Side-chain swaps in a minibinder against a Spirosomataceae nucleic acid-binding protein

The site posed a problem in mixed chemistry. Its helices exposed aromatic and leucine side chains, the kind usually buried by nonpolar partners, while a neighboring loop carried polar groups that cost energy to take out of water. One small binder had to accommodate both surfaces.

The target was a nucleic acid-binding protein from Spirosomataceae, or possibly one domain of it: MILIDTSILIEYFRKQHKNKTLLFKLFSENESLAISVITKYELLIGSNQQQDLFWEFLLQQLTVISLDEAIIDETISIKKELKVKNNEIGLANMIIAAKARFNDFELATLNINHFNKVNRLRIVRI

The starting design was an 87-residue minibinder: SSNLSPEEKLAARVASAVKEIRAALKENDKLVKQMEKDGDPEAKTQRSMHKEIKKAFKKAKKDGDAEALGIWLFLLLVIIIKIKAAQ

Structure prediction before any mutation:
């Protein structure tokens, strides 16, 4: 299973030809794509009524990964590991990294410089 | 390409998108019909999505909304890929 972050979705929104996006390539090459429940929140909080139907149908093609105590514990571990290295990434990105690492998912992202700081995180080559 | 106005480029994109969406709707309808014949438990969900996307397509076409057409084409192609992968 591949976990995608907001940067993949932003690239989709920016591109005029939607079937040439990284998101479309990931759907075409992989059986299972996932997003964080935090990513779902970010998408829907900015959605209007016309976009709501699109998101409803797109989310049916994805697995939404919930936030539970195990993921919070993994996020705390990542935070402490990064502090030792004097590295910082935002909380939302730490939670996404925690979901990928805890579940042994590959992460698809354009934010390589942020996620490369996290140990034992498998990043999709795109 | 340099000889086309922005309006002519937009109209060509709308026409191309309409053609692609019509083909994708035809293919998706065939896949959903087969699911219905097979008694697939997801057939009702897929038929409902097909109908709503077709309605959204008709609105986007009437409005000449190339961005909306591109979005619905993307979603149709993703749905078709997912149905075929589940077979």

All structures were models, and every binding outcome was a prediction drawn from the modeled interface, not a measurement.

The binder's third helix made most of the starting contacts, lying across the target's Phe24, Phe27, Phe54 and Phe57. Its second helix also met target Phe57, and its first reached target Gln16 in the loop. Each variant carried swaps in the binder and was compared with the incumbent, the best design up to that point.

The first variant changed arginine 13 to histidine and phenylalanine 74 to tryptophan. It scored far below the starting design and could not be placed reliably on the target. Arg13 had rested against target Gln16, and Phe74 had sat among the target's Tyr12, Lys18, Leu23, Phe24, Phe27 and Phe54. The larger indole may not have fitted that enclosure, though the histidine could also have contributed.

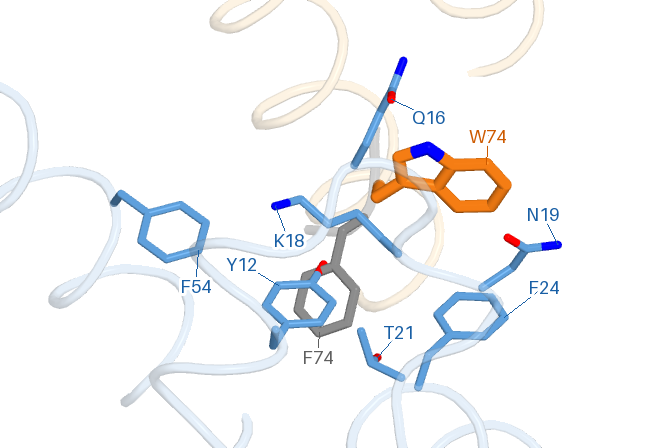
Phenylalanine 74 to tryptophan near target Tyr12, Lys18, Phe24 and Phe54, with the old side chain gray, the new one orange and target residues blue. Only one of the repeated predictions is pictured each time, with dashes for its possible hydrogen bonds; the description keeps to bonds found in a majority of the models.

With leucine 75 to phenylalanine and lysine 82 to threonine, predicted binding was much weaker, and no dependable pose emerged. Leu75 had nestled against the target's Phe54, Phe57 and Leu58, while Lys82 had hydrogen-bonded to the backbone of target Glu31. A rigid ring might have crowded the first site, and threonine was probably too short for the second.

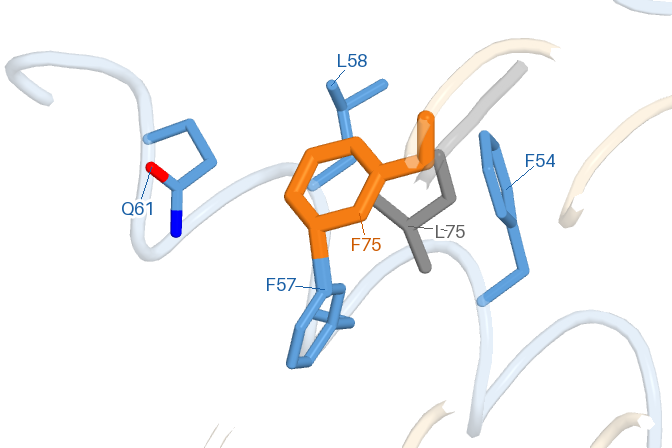
Leucine 75 to phenylalanine beside target Phe54, Phe57 and Leu58.

Leucine 75 to threonine, made alone, was expected to hurt greatly. Again the model found no trustworthy arrangement. Threonine is shorter and carries a hydroxyl, so it presumably covered the target's Phe54, Phe57 and Leu58 poorly while bringing a polar group into oily surroundings.

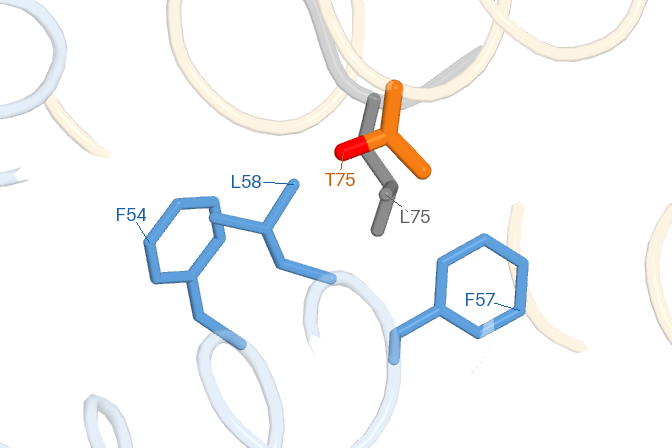
Leucine 75 to threonine among target Phe54, Phe57 and Leu58.

Tryptophan 72 to phenylalanine came with isoleucine 79 to glutamate. Computed binding went sharply down, leaving the pose uncertain. Trp72 had covered the target's Leu53 and Phe54, and Ile79 had only grazed target Gln61. Either the smaller ring or the new charge near the nonpolar face could have been responsible.

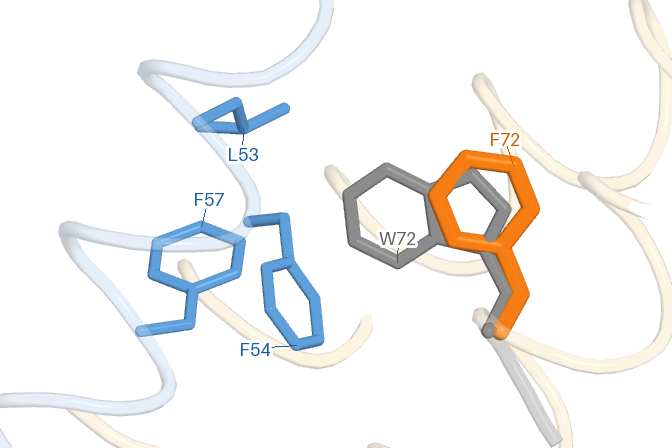
Tryptophan 72 to phenylalanine, overlaid on the earlier design's pose, with target Leu53, Phe54 and Phe57.

Alanine 17 to tyrosine and glycine 70 to aspartate together scored far above the starting design, and this variant became the incumbent. Ala17 had made no lasting contact, and Gly70 had only brushed target Lys18. Now Tyr17 hydrogen-bonded to target His17, while Asp70 lay against the target's His17 and Lys18 and hydrogen-bonded to their backbone. Binder Ile71 also gained contact with that lysine. A short carboxylate is well suited to accepting bonds from backbone amides, and the pair probably anchored the loop, although neither swap was tested alone.

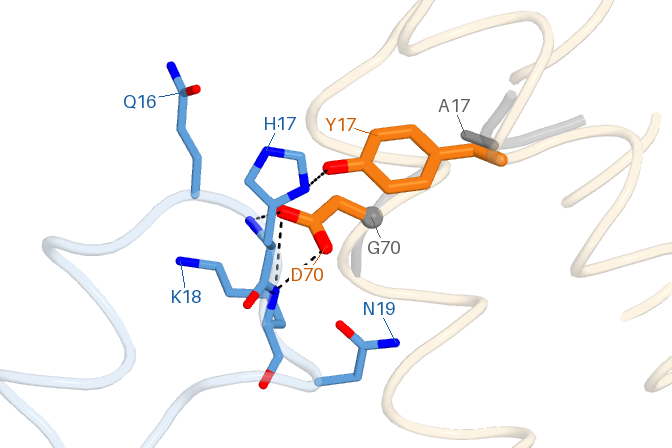
Glycine 70 to aspartate and alanine 17 to tyrosine along the target loop from Gln16 to Asn19.

Glutamate 20 to aspartate with methionine 49 to aspartate was predicted to impair binding. Position 20, on the first helix, lost its faint contact with target Asn19. On the second helix, Asp49 still met target Phe57, but a carboxylate was probably a poorer partner for that ring than methionine had been. Binder Lys82 also moved its backbone hydrogen bond from target Glu31 to Gln61.

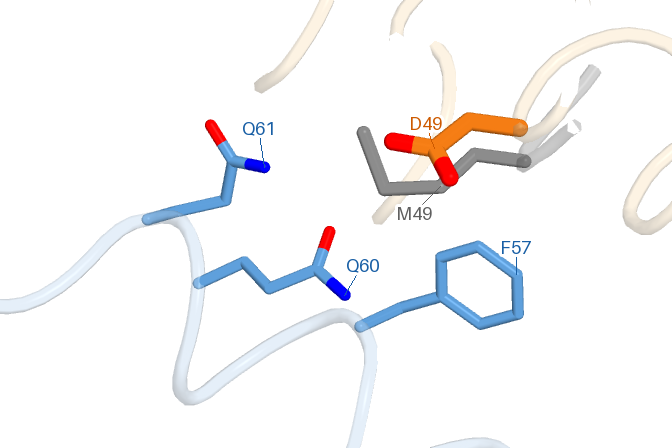
Methionine 49 to aspartate near target Phe57, Gln60 and Gln61.

Predicted binding was also weaker for methionine 49 to threonine with isoleucine 53 to phenylalanine. Both positions still touched target Phe57, and binder Trp72 and Lys82 even gained contacts, so the contacts alone did not explain the decline. Polarity at 49 or bulk at 53 may have made the fit less snug.

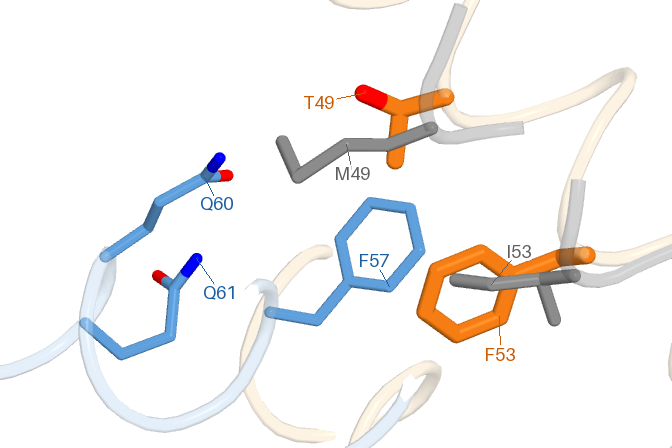
Methionine 49 to threonine and isoleucine 53 to phenylalanine around target Phe57.

The variant with arginine 13 to asparagine and lysine 82 to tyrosine scored far below the incumbent and had no credible docked position. Arg13 had been only lightly in touch with target Gln16, whereas Lys82 had bonded to the backbone of target Glu31 and leaned on Gln61. Tyrosine could hardly have reproduced lysine's flexible reach, but the swaps also removed two positive charges, and the cause remained unresolved.

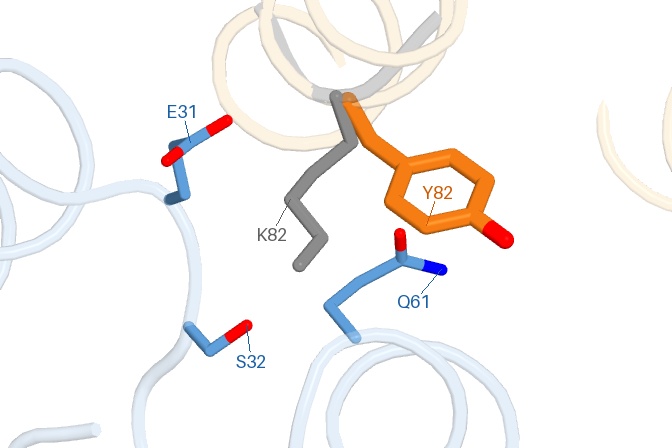
Lysine 82 to tyrosine, overlaid on the earlier design's pose, with target Glu31, Ser32 and Gln61.

Methionine 49 to isoleucine with isoleucine 53 to valine left computed binding about level, so the incumbent stayed. Both new side chains kept contact with target Phe57, although binder Ile79 and Lys82 slipped away from target Gln61. This edge of the interface apparently tolerated different aliphatic shapes.

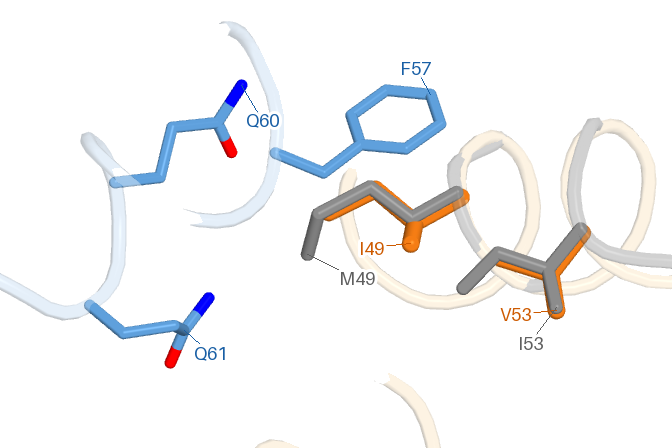
Methionine 49 to isoleucine and isoleucine 53 to valine beside target Phe57.

Leucine 75 to tryptophan and isoleucine 81 to lysine were expected to hurt severely. Trp75 kept leucine's partners and reached the target's Phe27 and Gln61 as well, while Lys81, like isoleucine, lay against the target's Phe24 and Ser28. However, binder Tyr17 and Asp70 lost their hydrogen bonds to target His17. The bulky ring may have shifted the helix away from the loop, and a charge beside Phe24 may have added to the cost.

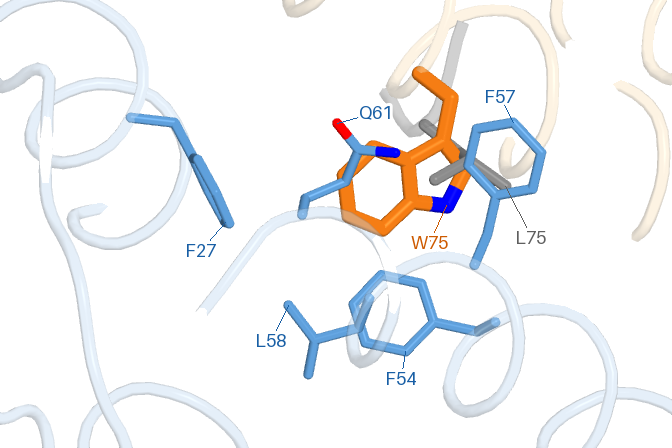
Leucine 75 to tryptophan among target Phe27, Phe54, Phe57, Leu58 and Gln61.

Aspartate 70 to glutamate sent computed binding steeply down. Glu70 still touched the target's His17 and Lys18 but kept a backbone hydrogen bond only to Lys18. Binder Tyr17 lost its bond to target His17 too. Since the charge was unchanged, the extra methylene had probably pushed the carboxylate out of register with the loop.

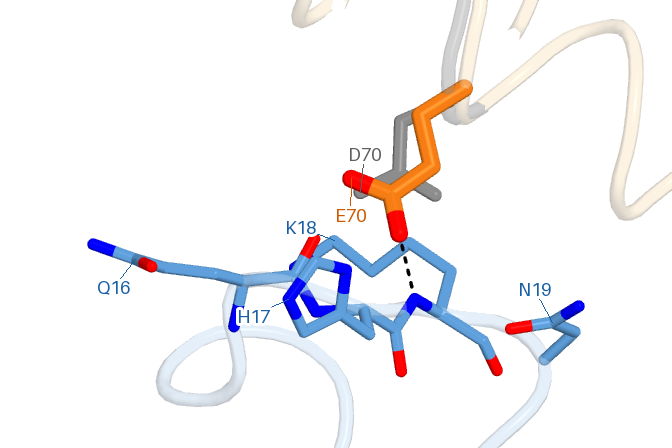
Aspartate 70 to glutamate near target Gln16, His17, Lys18 and Asn19.

Isoleucine 71 to aspartate was predicted to improve binding, and it joined Tyr17 and Asp70 in a new incumbent. Isoleucine had touched the target's Lys18 and Phe54. Aspartate gave up the lysine contact, stayed against Phe54 and formed a hydrogen bond to target Tyr12. Binder Tyr17 also settled against target His17, and Trp72 reached target Phe57. Where the nonpolar patch met the loop, a polar partner for the tyrosine seemed more useful than additional hydrocarbon.

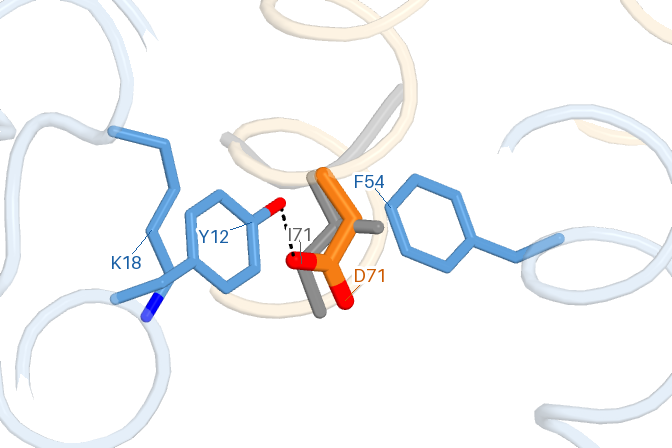
Isoleucine 71 to aspartate beside target Tyr12, Lys18 and Phe54.

Aspartate 71 to histidine scored about the same as the incumbent and was not carried forward. His71 preserved the hydrogen bond to target Tyr12 and the contact with Phe54, and added packing against the target's Tyr12 and Phe13. The tie suggested that the hydrogen bond mattered more here than a negative charge.

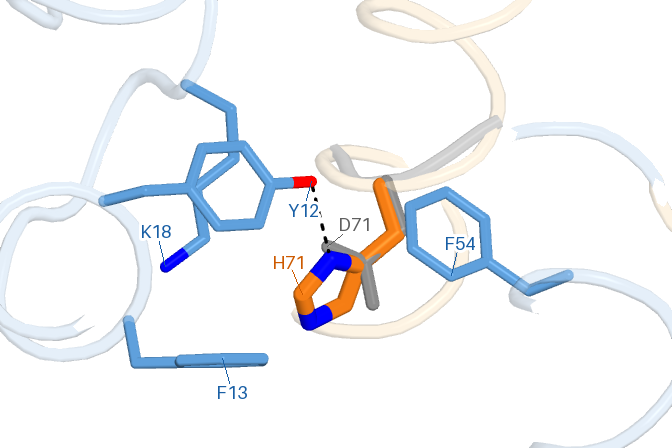
Aspartate 71 to histidine with target Tyr12, Phe13, Lys18 and Phe54.

Phenylalanine 74 to tyrosine made predicted binding far weaker. The ring lost its packing against the target's Tyr12, Leu23 and Phe27, and now lay by Lys18, Asn19 and Phe24. A new hydrogen bond involving backbone linked it to target Tyr12, and binder Asp70 gained a salt bridge to target Lys18, but binder Arg13 and Tyr17 let go of the loop. The pocket probably could not take the added hydroxyl without displacing the ring.

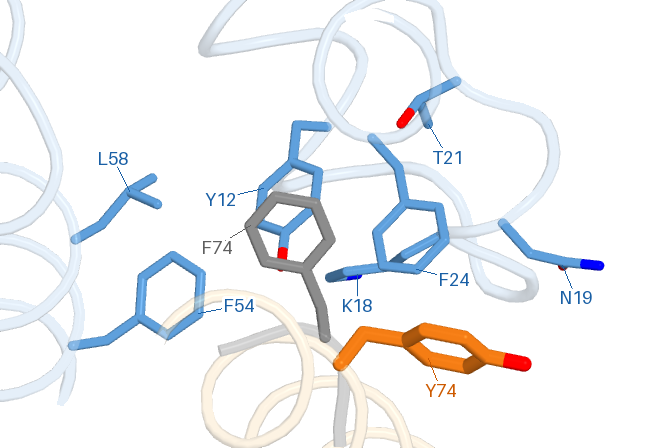
Phenylalanine 74 to tyrosine near target Tyr12, Lys18, Asn19 and Phe24.

Methionine 49 to glutamine combined with phenylalanine 74 to tyrosine also scored far below the incumbent. Gln49 stayed on target Phe57 and added a hydrogen bond to Gln60, while binder Asp70 and Asp71 both formed salt bridges with target Lys18. Yet Tyr74 again missed the target's Leu23 and Phe27, and the first helix again lost its loop contacts. The new polar links did not make up for a swap that was already damaging alone.

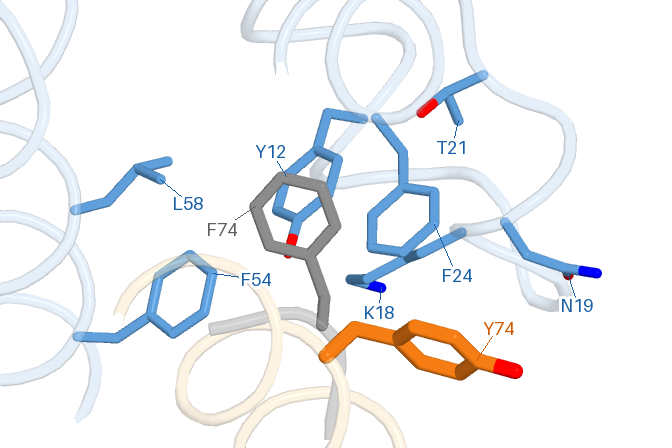
Phenylalanine 74 to tyrosine in the double variant, with target Tyr12, Lys18, Asn19 and Phe24.

Computed binding went far down with phenylalanine 74 to isoleucine and isoleucine 79 to leucine. Leu79 made firmer contact with target Gln61. Ile74 kept the target's Tyr12, Lys18 and Phe24 and picked up Asn19 but no longer reached Leu23 or Phe27, and the hydrogen bonds to target His17 disappeared. Position 74 was the likelier cause, since a short, branched side chain would fill the pocket less deeply than a flat ring.

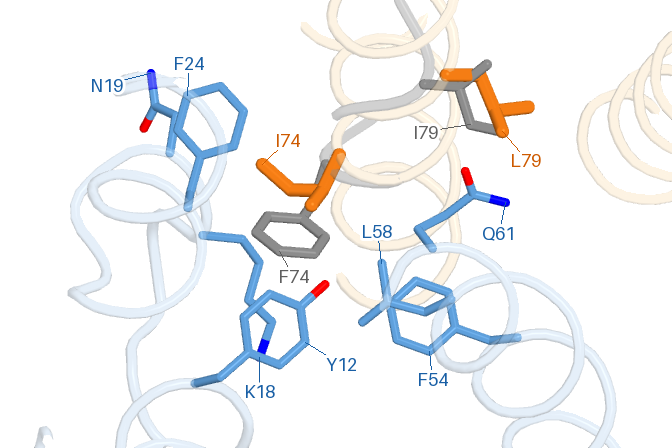
Phenylalanine 74 to isoleucine and isoleucine 79 to leucine, with target Tyr12, Lys18, Phe24 and Gln61.

Aspartate 70 to glutamate, now made with Asp71 in place, was predicted to impair binding. Glu70 touched only target Lys18 and formed neither of aspartate's backbone hydrogen bonds, and binder Arg13 and Tyr17 lost the loop. The longer side chain again appeared to misplace its carboxylate.

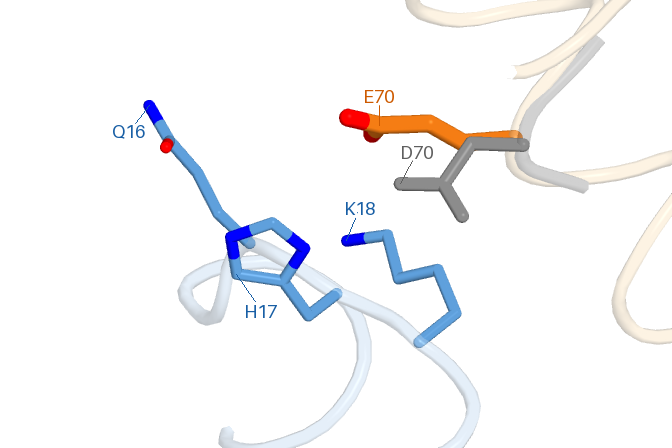
Aspartate 70 to glutamate beside target Gln16, His17 and Lys18.

Aspartate 70 to proline was expected to hurt badly. Pro70 retained contact with target Lys18 alone, and binder Arg13 and Tyr17 again came away from the target's Gln16 and His17. Proline's side chain cannot form hydrogen bonds, so it presumably had no way to hold the loop backbone.

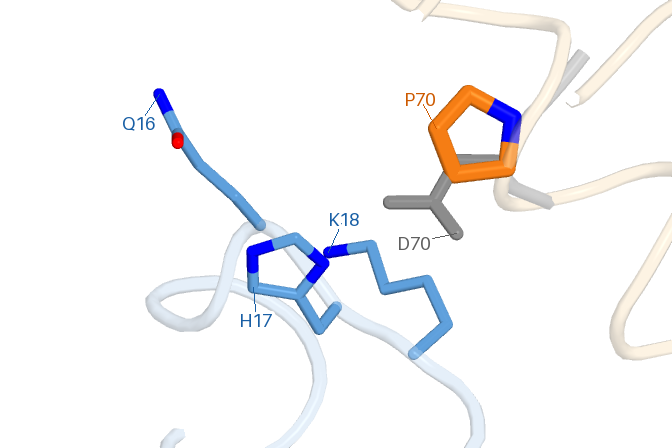
Aspartate 70 to proline near target Gln16, His17 and Lys18.

For aspartate 70 to glutamate with aspartate 71 to glutamate, predicted binding was much weaker. Glu70 bonded to the backbone of target Lys18 but not His17, Glu71 stayed on target Phe54 but lost the bond to Tyr12, and the first helix lost its loop contacts. The drop exceeded that of Glu70 alone on this incumbent, suggesting that extra length was unwelcome at 71 too.

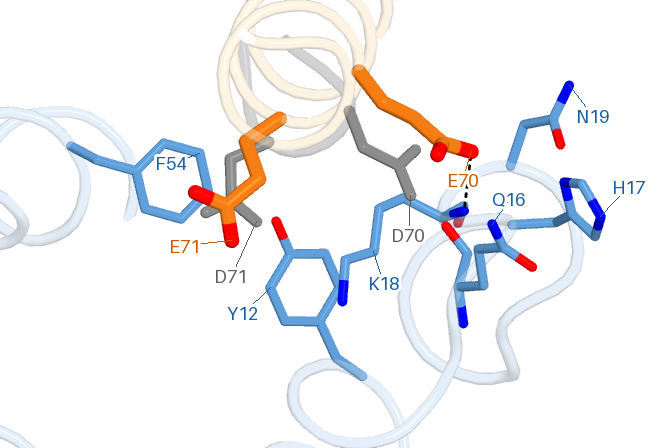
Aspartates 70 and 71 to glutamate, with target Tyr12, His17, Lys18 and Phe54.

The best design overall carried alanine 17 to tyrosine, glycine 70 to aspartate and isoleucine 71 to aspartate. It scored far above the start, and its interface was modeled with confidence.

Its sequence was: SSNLSPEEKLAARVASYVKEIRAALKENDKLVKQMEKDGDPEAKTQRSMHKEIKKAFKKAKKDGDAEALDDWLFLLLVIIIKIKAAQ

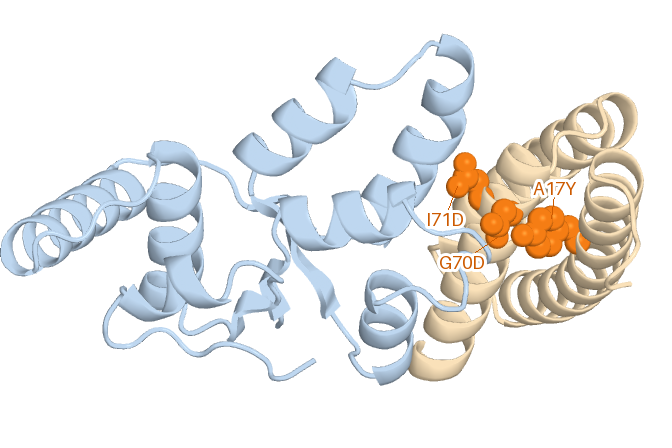
The final complex, with the target pale blue, the binder pale orange and side chains that differ from the start as orange spheres.

The predictions favored a closely fitted nonpolar core on the binder's third helix. Phe74 filled the pocket formed by the target's Tyr12, Lys18, Leu23, Phe24 and Phe27, and Leu75 met its Phe54, Phe57 and Leu58. Every variant that altered either position scored far lower, whether the replacement was larger, smaller or more polar. Binder Trp72, Leu77, Val78 and Ile81 extended this surface. At the edges, aliphatic residues at 49 and 53 suited target Phe57, and binder Arg13 and Lys82 seemed worth keeping, though all four were changed only in paired swaps.

Beside that core, the predictions favored precisely placed hydrogen bonds: aspartate at binder position 70 for the backbone of the target's His17 and Lys18, tyrosine at 17 for target His17, and aspartate or histidine at 71 for target Tyr12. They disfavored lengthening the aspartates to glutamate, putting proline at 70, and gaining salt bridges or extra packing at the expense of the Phe74 pocket or the hold on the target's loop.